# A minibinder for a Bacillota nucleotidase

The target is a nucleotidase from Bacillota. The site of interest comprises a short β-strand and the helices and loops around it.

Target sequence: MRIGVDIDGVISDSYPLWLDELNRHYGKNIPFVDDYNMHLSFDVSPEDMNEFFETNVERLLMRPEAISGAREGIESLRQEGHEIIYVTARTLDQEELTAHWFELKGIYYNQVLFTGFGSKLDAVKQWGIEVFIEDYLENAKLIAEYGVPVFLIDTTYNQEELPPGITRCHSWEDIIAGIRKISPKSS

Starting binder, 68 residues: PSENFRNLKEVVEELRKLGVKVRDKGDFYLVSTKLKNGGVLFKILKEGAEEPMKKVYDILKKIKEEEQ

Predicted starting complex, target first:
Amino acid sequence: MRIGVDIDGVISDSYPLWLDELNRHYGKNIPFVDDYNMHLSFDVSPEDMNEFFETNVERLLMRPEAISGAREGIESLRQEGHEIIYVTARTLDQEELTAHWFELKGIYYNQVLFTGFGSKLDAVKQWGIEVFIEDYLENAKLIAEYGVPVFLIDTTYNQEELPPGITRCHSWEDIIAGIRKISPKSS
Amino acid sequence: PSENFRNLKEVVEELRKLGVKVRDKGDFYLVSTKLKNGGVLFKILKEGAEEPMKKVYDILKKIKEEEQ
């Protein structure tokens, strides 16, 4: 199957590190990520927060660890004959840091689609993505409404009740088990 | 059938002729092209990489040909 995979919050454990950096920058003590759109939690404009990210991009993209089980999970999917297509809101100018991070973590990658502010649903349609792995519920809802199953990694900013077509996963092991249940190999 | 390549330098040379962006990272080449939807596809060219250099070339060639 063609499997779409987000990077930040799915492969890279970015959001806890970004929260710590933002707390230091804005002089706050927010204990956990309560909104995917973190500028809302810090009560600043998107432009102000984007400037901080742009100024510190190397540190913010290179320092996160891989999500537990992500490397092994990706390897299992690849060895089972799936095509891995990473789909990220990262921008084009971040491509070299992104490639370097994958190399440092030893995580297989082949194709990365940098959407920036573009729609992940448009990438799903254009590339014929059949399953998606996501941490952001708004993206998951749009993709599931289109008819593509979504495996949602459980985290602090996606605790709402899930509509049909979205499966909550507490680990990469849950993701792999879920994908195996819908794989043509099981048929 | 597409080009038969003896080495990475031949692939890089042909990709540059197609207008593919090629960056030398020392241990590998990072190759990329813009897509119609405003996104970017990139791939790795490296000796011993699991994706054969010919397959990488064929994919990027098809994208560039569809641009024209």
């Amino acid at each position: 199957m063609r499997i779409g995979v987000d990077i930040d919050g799915v492969i890279s454990d970015s959001y806890p590190l970004w929260l710590d950096e933002l707390n230091r920058h804005y002089g706050k003590n927010i204990p956990f990520v309560d909104d995917y759109n973190m500028h809302l939690s810090f009560d600043v404009s998107p432009e102000d927060m984007n400037e901080f990210f742009e100024t510190n991009v190397e540190r913010l993209l290179m320092r996160p660890e891989a999500i537990s089980g992500a490397r092994e999970g990706i390897e299992s999917l690849r060895q089972e004959g799936h095509e891995i297509i990473y789909v990220t809101a990262r921008t084009l100018d971040q491509e070299e840091l992104t490639a370097h991070w994958f190399e440092l973590k030893g995580i297989y990658y082949n194709q990365v689609l940098f959407t920036g502010f573009g729609s992940k649903l448009d990438a799903v349609k254009q590339w014929g993505i059949e399953v998606f792995i996501e941490d952001y519920l708004e993206n998951a809802k749009l993709i599931a409404e289109y008819g593509v199953p979504v495996f949602l990694i459980d985290t602090t900013y996606n605790q709402e009740e899930l509509p049909p077509g979205i499966t909550r996963c507490h680990s990469w092991e849950d993701i792999i088990a879920g994908i195996r249940k819908i794989s043509p190999k099981s048929s | 059938p597409s080009e038969n390549f003896r080495n990475l330098k031949e692939v890089v040379e042909e990709l540059r002729k197609l207008g593919v962006k090629v960056r030398d990272k020392g241990d590998f080449y990072l190759v990329s092209t813009k897509l119609k939807n405003g996104g970017v596809l990139f791939k790795i060219l490296k000796e011993g990489a699991e994706e054969p250099m010919k397959k990488v070339y064929d994919i990027l060639k098809k994208i560039k040909e569809e641009e024209q």

All structures here are generated by a model, and effects on binding are predicted from them rather than measured. Each trial mutates the best design so far. Residues belong to the binder unless marked as the target's.

## The binder's strands and second helix

Trial 1 combines I44Y in strand 3 with E50W in helix 2. The starting design has no reliable placement on the target, so its residues have no assignable contacts. The result is a predicted loss. With the two aromatics the placement remains uncertain, leaving the loss unexplained.

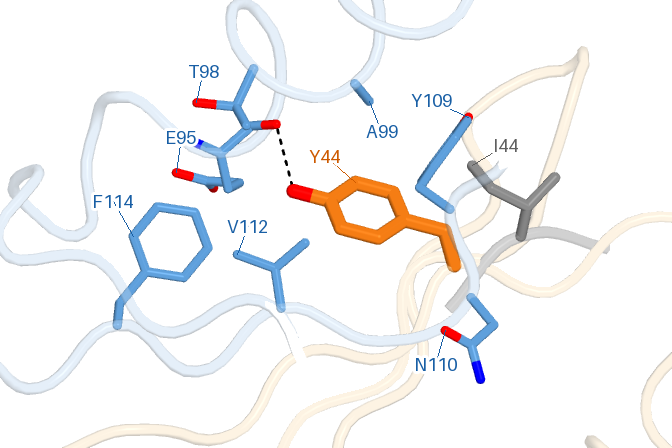
I44Y near target E95, Y109 and V112, with the old side chain gray, the new one orange and target residues blue. The close-ups each come from a single predicted structure, whose polar contacts are dashed; the text follows the consensus of the predictions, so the two can differ.

Trial 2 makes L30V and S32L in strand 2, shortening one aliphatic side chain and replacing a small polar one. This also brings a predicted loss, with no dependable pose to interpret.

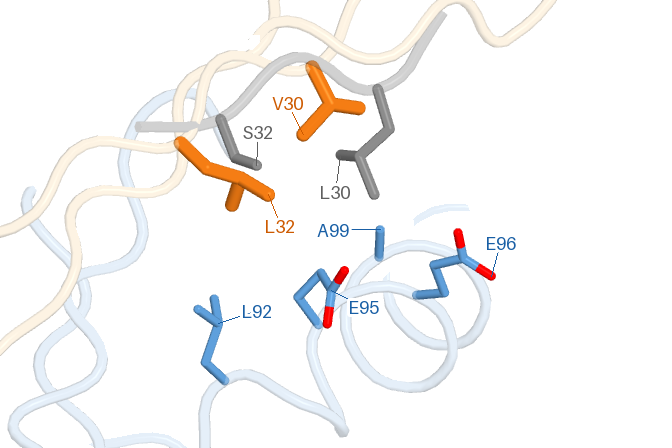
L30V and S32L with target L92, E95, E96 and A99.

In trial 3, F28M exchanges a strand 2 aromatic ring for a flexible side chain. A predicted loss follows. The ring may be useful, but the model is too uncertain to show how.

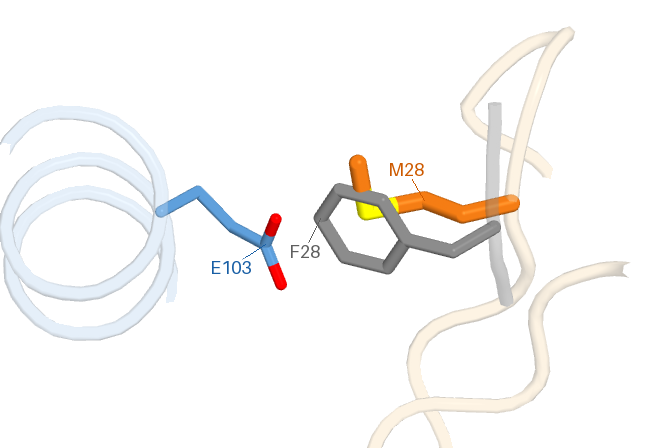
F28M with target E103.

Trial 4 pairs L41F in strand 3 with E50P in helix 2, for a predicted loss. The binder still does not settle on the target. Proline could disrupt the helix, though its effect is not isolated.

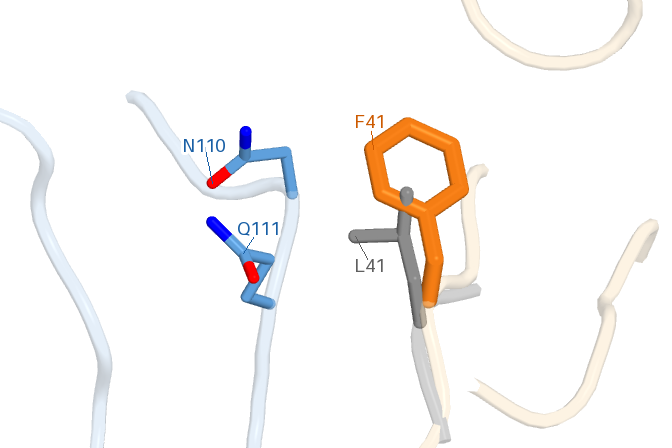
L41F with target N110 and Q111, the old binder laid onto the new pose.

## The loop at position 25 and strand 3

Trial 5 introduces K25R in a loop and V40I in strand 3, again in the starting design. The predicted gain is large, and both mutations are carried forward. A well-defined pose appears, in which R25 lies against target E103 and forms a salt bridge with it. I40 packs against target L92, E95 and F114, and its backbone hydrogen-bonds to that of target V112. Arginine's broad charged group and isoleucine's extra carbon plausibly anchor the binder at separate points.

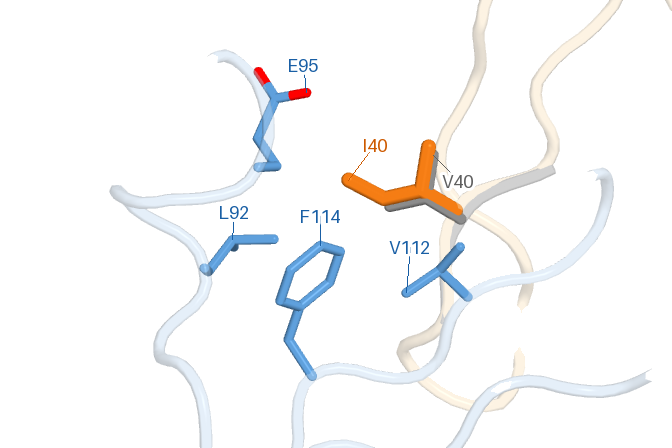
V40I with target L92, E95, V112 and F114, the old binder laid onto the new pose.

Trial 6 makes R25L and I40V, changing the residues that meet target E103 and F114. The outcome is a large predicted loss, and the pose becomes uncertain. Leucine cannot form the salt bridge, a likely cause, although the smaller valine may contribute.

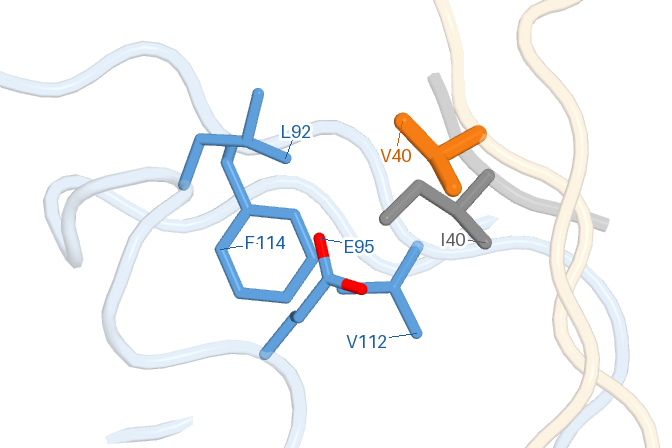
I40V with target L92, E95, V112 and F114.

Trial 7 alters the neighbors of I40 with G39W and L41N. G39 only grazes target V112 and L113, while L41 rests against target N110. Together they produce a large predicted loss, with no reliable pose. Tryptophan may crowd the paired strands, but neither mutation can be blamed individually.

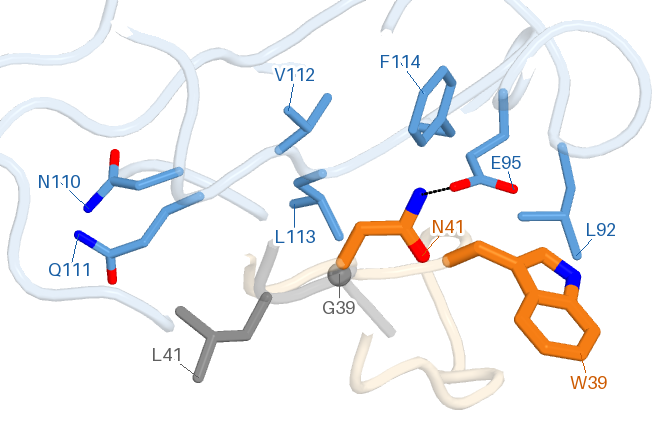
G39W and L41N with target N110, V112, L113 and F114.

Trial 8 tests I40V alone, where isoleucine touches target L92, E95 and F114. It gives a predicted loss. Valine keeps the backbone bond to target V112 and the contact with target F114 but misses the other two, suggesting that this pose benefits from the longer side chain. This variant differs from the start only by K25R, so that mutation suffices for a defined pose.

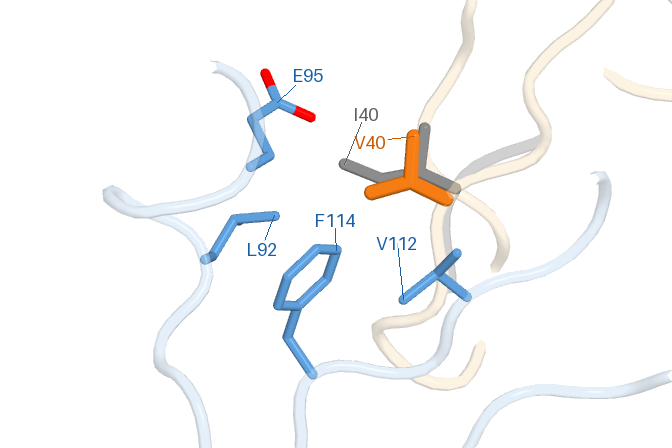
I40V with target L92, E95, V112 and F114.

## Strand 1 and the later part of strand 3

In trial 9, K21E reverses the charge of a strand 1 lysine that forms a salt bridge with target E95. A large predicted loss results, and the binder can no longer be placed reliably. Repulsion between the two glutamates is the likely reason.

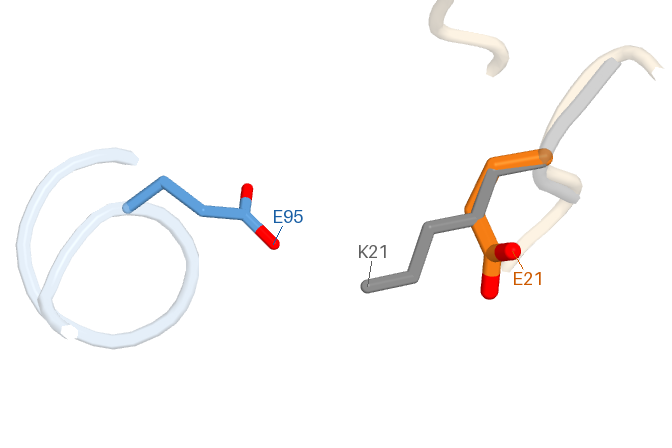
K21E with target E95, the variant laid onto the earlier design's pose.

Trial 10 combines F42N and E50A. F42 sits against target A99, Y109 and V112, with a backbone hydrogen bond to target N110, and E50 forms a salt bridge with target R78. The predicted loss is large, and no clear pose survives. Removing either the aromatic packing or the charge pair could account for it.

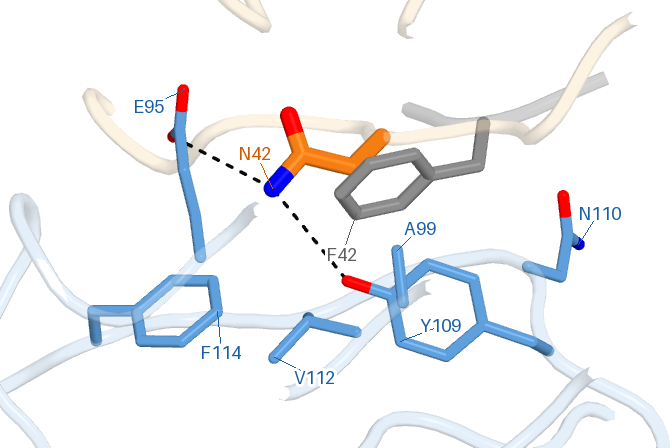
F42N with target A99, Y109, N110 and V112.

Trial 11 makes K43L, at a strand 3 lysine in marginal contact with target N110. This too is a large predicted loss. The binder shifts, bringing L43 against target Q111 and L113, and F42 against target F114. Meanwhile K21 loses its salt bridge to target E95, R25 its packing with target E103, and N37 its contact with target Q126. The new packing apparently does not compensate.

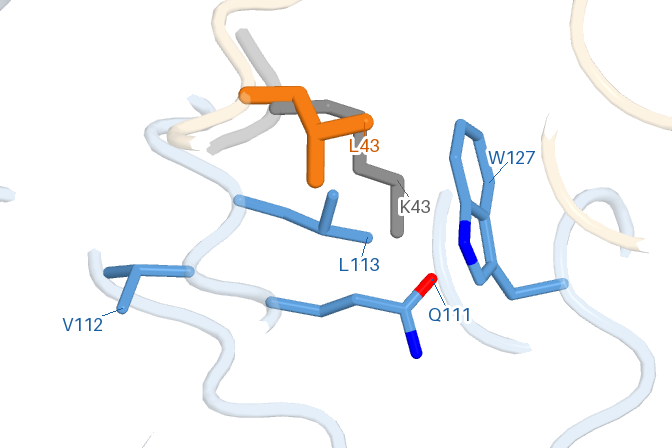
K43L with target Q111, V112, L113 and W127, the old binder laid onto the new pose.

## The turn joining strands 2 and 3, and its flanks

Trial 12 applies K34E and L41N to the best design so far, still that of trial 5. K34, in strand 2, just brushes target L92, and L41 touches target N110. The pair yields a predicted gain and is kept. E34 packs against target L92, while N41 hydrogen-bonds to target E95 and Y109 and contacts target Y109 and F114.

The strand pairing also slides: position 41 takes over the backbone bond to target V112, and G39 pairs with the backbone of target F114. L30 and S32 now reach target E95, while K21 and R25 lose their salt bridges to target E95 and E103. The new register may outweigh those lost bridges, though this trial alone cannot credit either mutation.

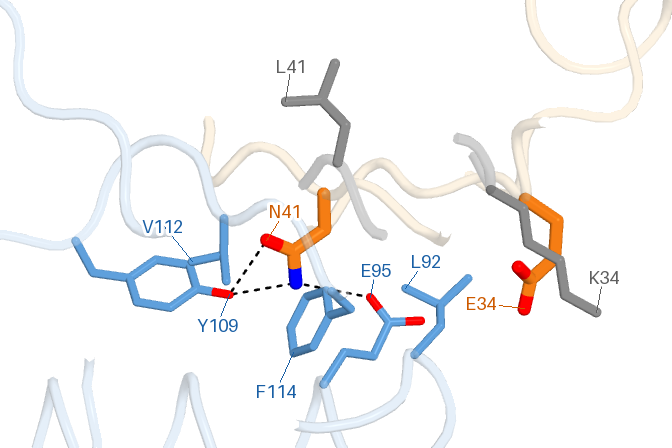
K34E and L41N with target L92, E95, Y109, V112 and F114, the old binder laid onto the new pose.

Trial 13 places N37F in a loop, where asparagine lightly touches target T115 and Q126. The outcome is a predicted loss. Phenylalanine does pack against target Q126 and W127, so the contacts do not explain it. Asparagine may simply suit the turn better.

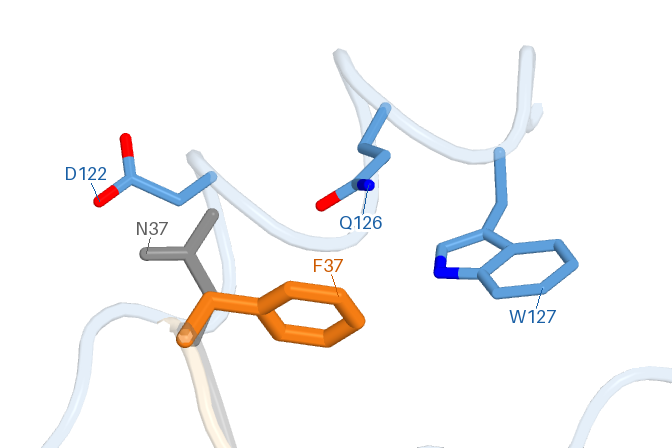
N37F with target D122, Q126 and W127.

Trial 14 returns to I40V, with isoleucine now lying against target Q111, L113 and W127. This time there is a predicted gain, and valine stays. It retains the contacts with target L113 and W127, and F42 also reaches that tryptophan. N41 gains a hydrogen bond to the backbone of target V112 but stops packing against target Y109. The contrast with trial 8 probably reflects the changed register: position 40 faces different neighbors, among which a smaller side chain may let the strand fit more closely.

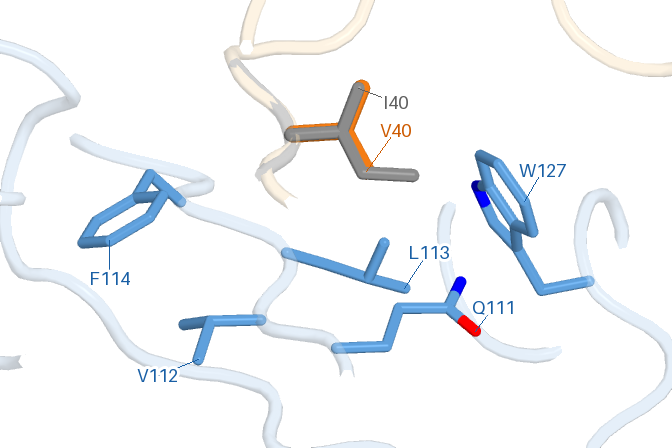
I40V with target Q111, L113 and W127.

Trial 15 makes N41L. The asparagine hydrogen-bonds to target E95, Y109 and V112 and touches target F114. Restoring leucine brings a predicted gain and is carried forward. L41 keeps the backbone pairing with target V112 and the packing against target F114. K21 regains its salt bridge with target E95, L30 moves from target E95 to A99, and K43 stops packing against target N110. Leucine may suit this partly hydrophobic spot because burying an amide can cost more than its hydrogen bonds repay.

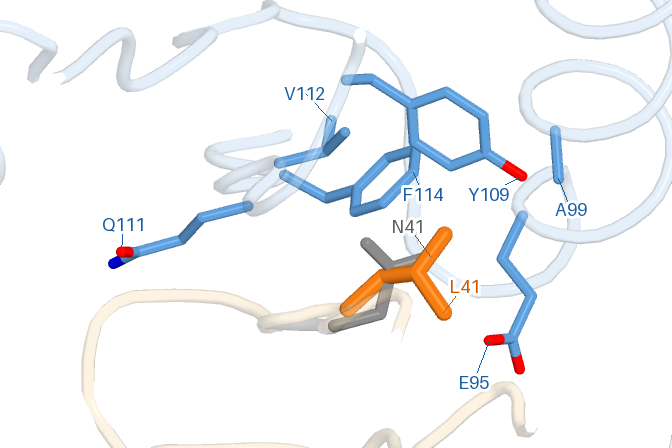
N41L with target E95, Y109, V112 and F114.

## The surface around target W127

In trial 16, I63L changes a helix 2 residue that rests against target W127. The prediction is essentially unchanged, so I63 stays. Leucine touches target Q126 as well as W127, and the position seems to accept either aliphatic shape.

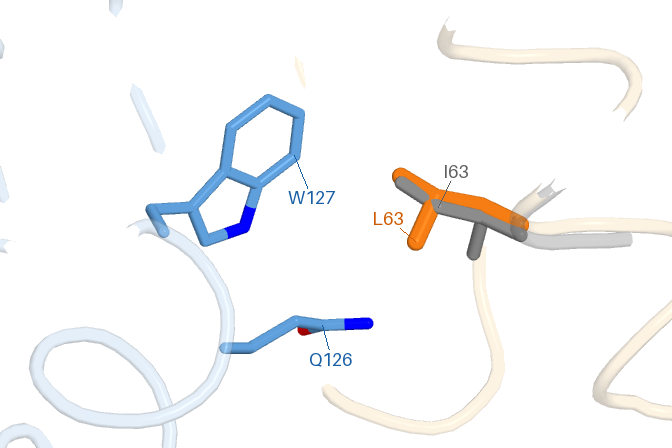
I63L with target Q126 and W127.

Trial 17 combines K21Y, at the salt bridge to target E95, with V40F, at the contact with target L113 and W127. A predicted loss follows. Y21 makes no lasting contact, while F40 packs against target Q111, L113 and W127. F42 trades target W127 for N110, and L41 adds packing against target V112. The missing salt bridge, crowding near the tryptophan, or both may be responsible.

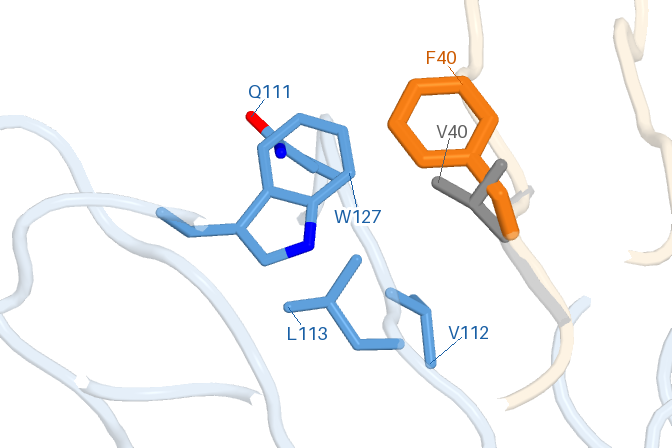
V40F with target Q111, V112, L113 and W127.

## The whole interface

The best design overall comes from trial 15, with a confidently modelled interface and a large predicted gain over the start.

Final sequence: PSENFRNLKEVVEELRKLGVKVRDRGDFYLVSTELKNGGVLFKILKEGAEEPMKKVYDILKKIKEEEQ

Positions 40 and 41 are back to their original residues, leaving only K25R and K34E. The design differs from the trial 8 variant by K34E alone, which ties the new register to that mutation, although its contact with target L92 does not explain why.

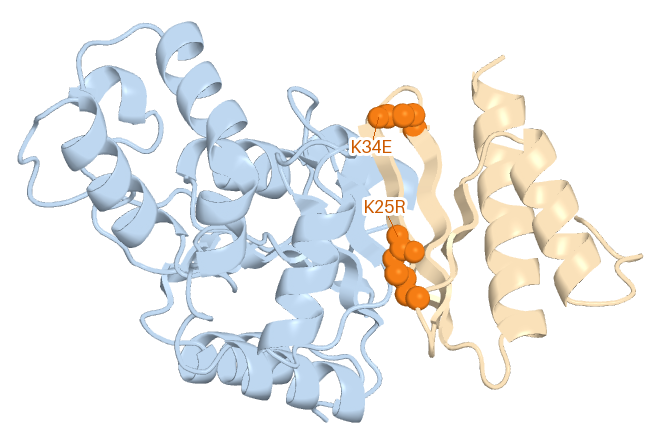
The final complex, with the target pale blue, the binder pale orange and side chains that differ from the start as orange spheres.

The predictions favor a binder strand that pairs with the target's backbone, joining G39, L41 and K43 to target F114, V112 and N110, respectively. Hydrophobic side chains surround this pairing: L41 against target F114, a compact V40 against target L113 and W127, and F42, I59 and I63 around that tryptophan. From strand 2, F28, L30 and E34 cover target E103, A99 and L92, and S32 hydrogen-bonds to target E95.

The target's acidic helix favors positive partners. K21 pairs with target E95, R23 with target E95 and E96, R25 now with target E96, and K43 with target E103. The predictions argue against acidic or hydrophobic replacements for these basic residues, and against added aromatic bulk around positions 37 to 40, although several of those changes are tested only in pairs. More contacts do not by themselves improve predicted binding, and the preferred size at position 40 depends on the strand's register.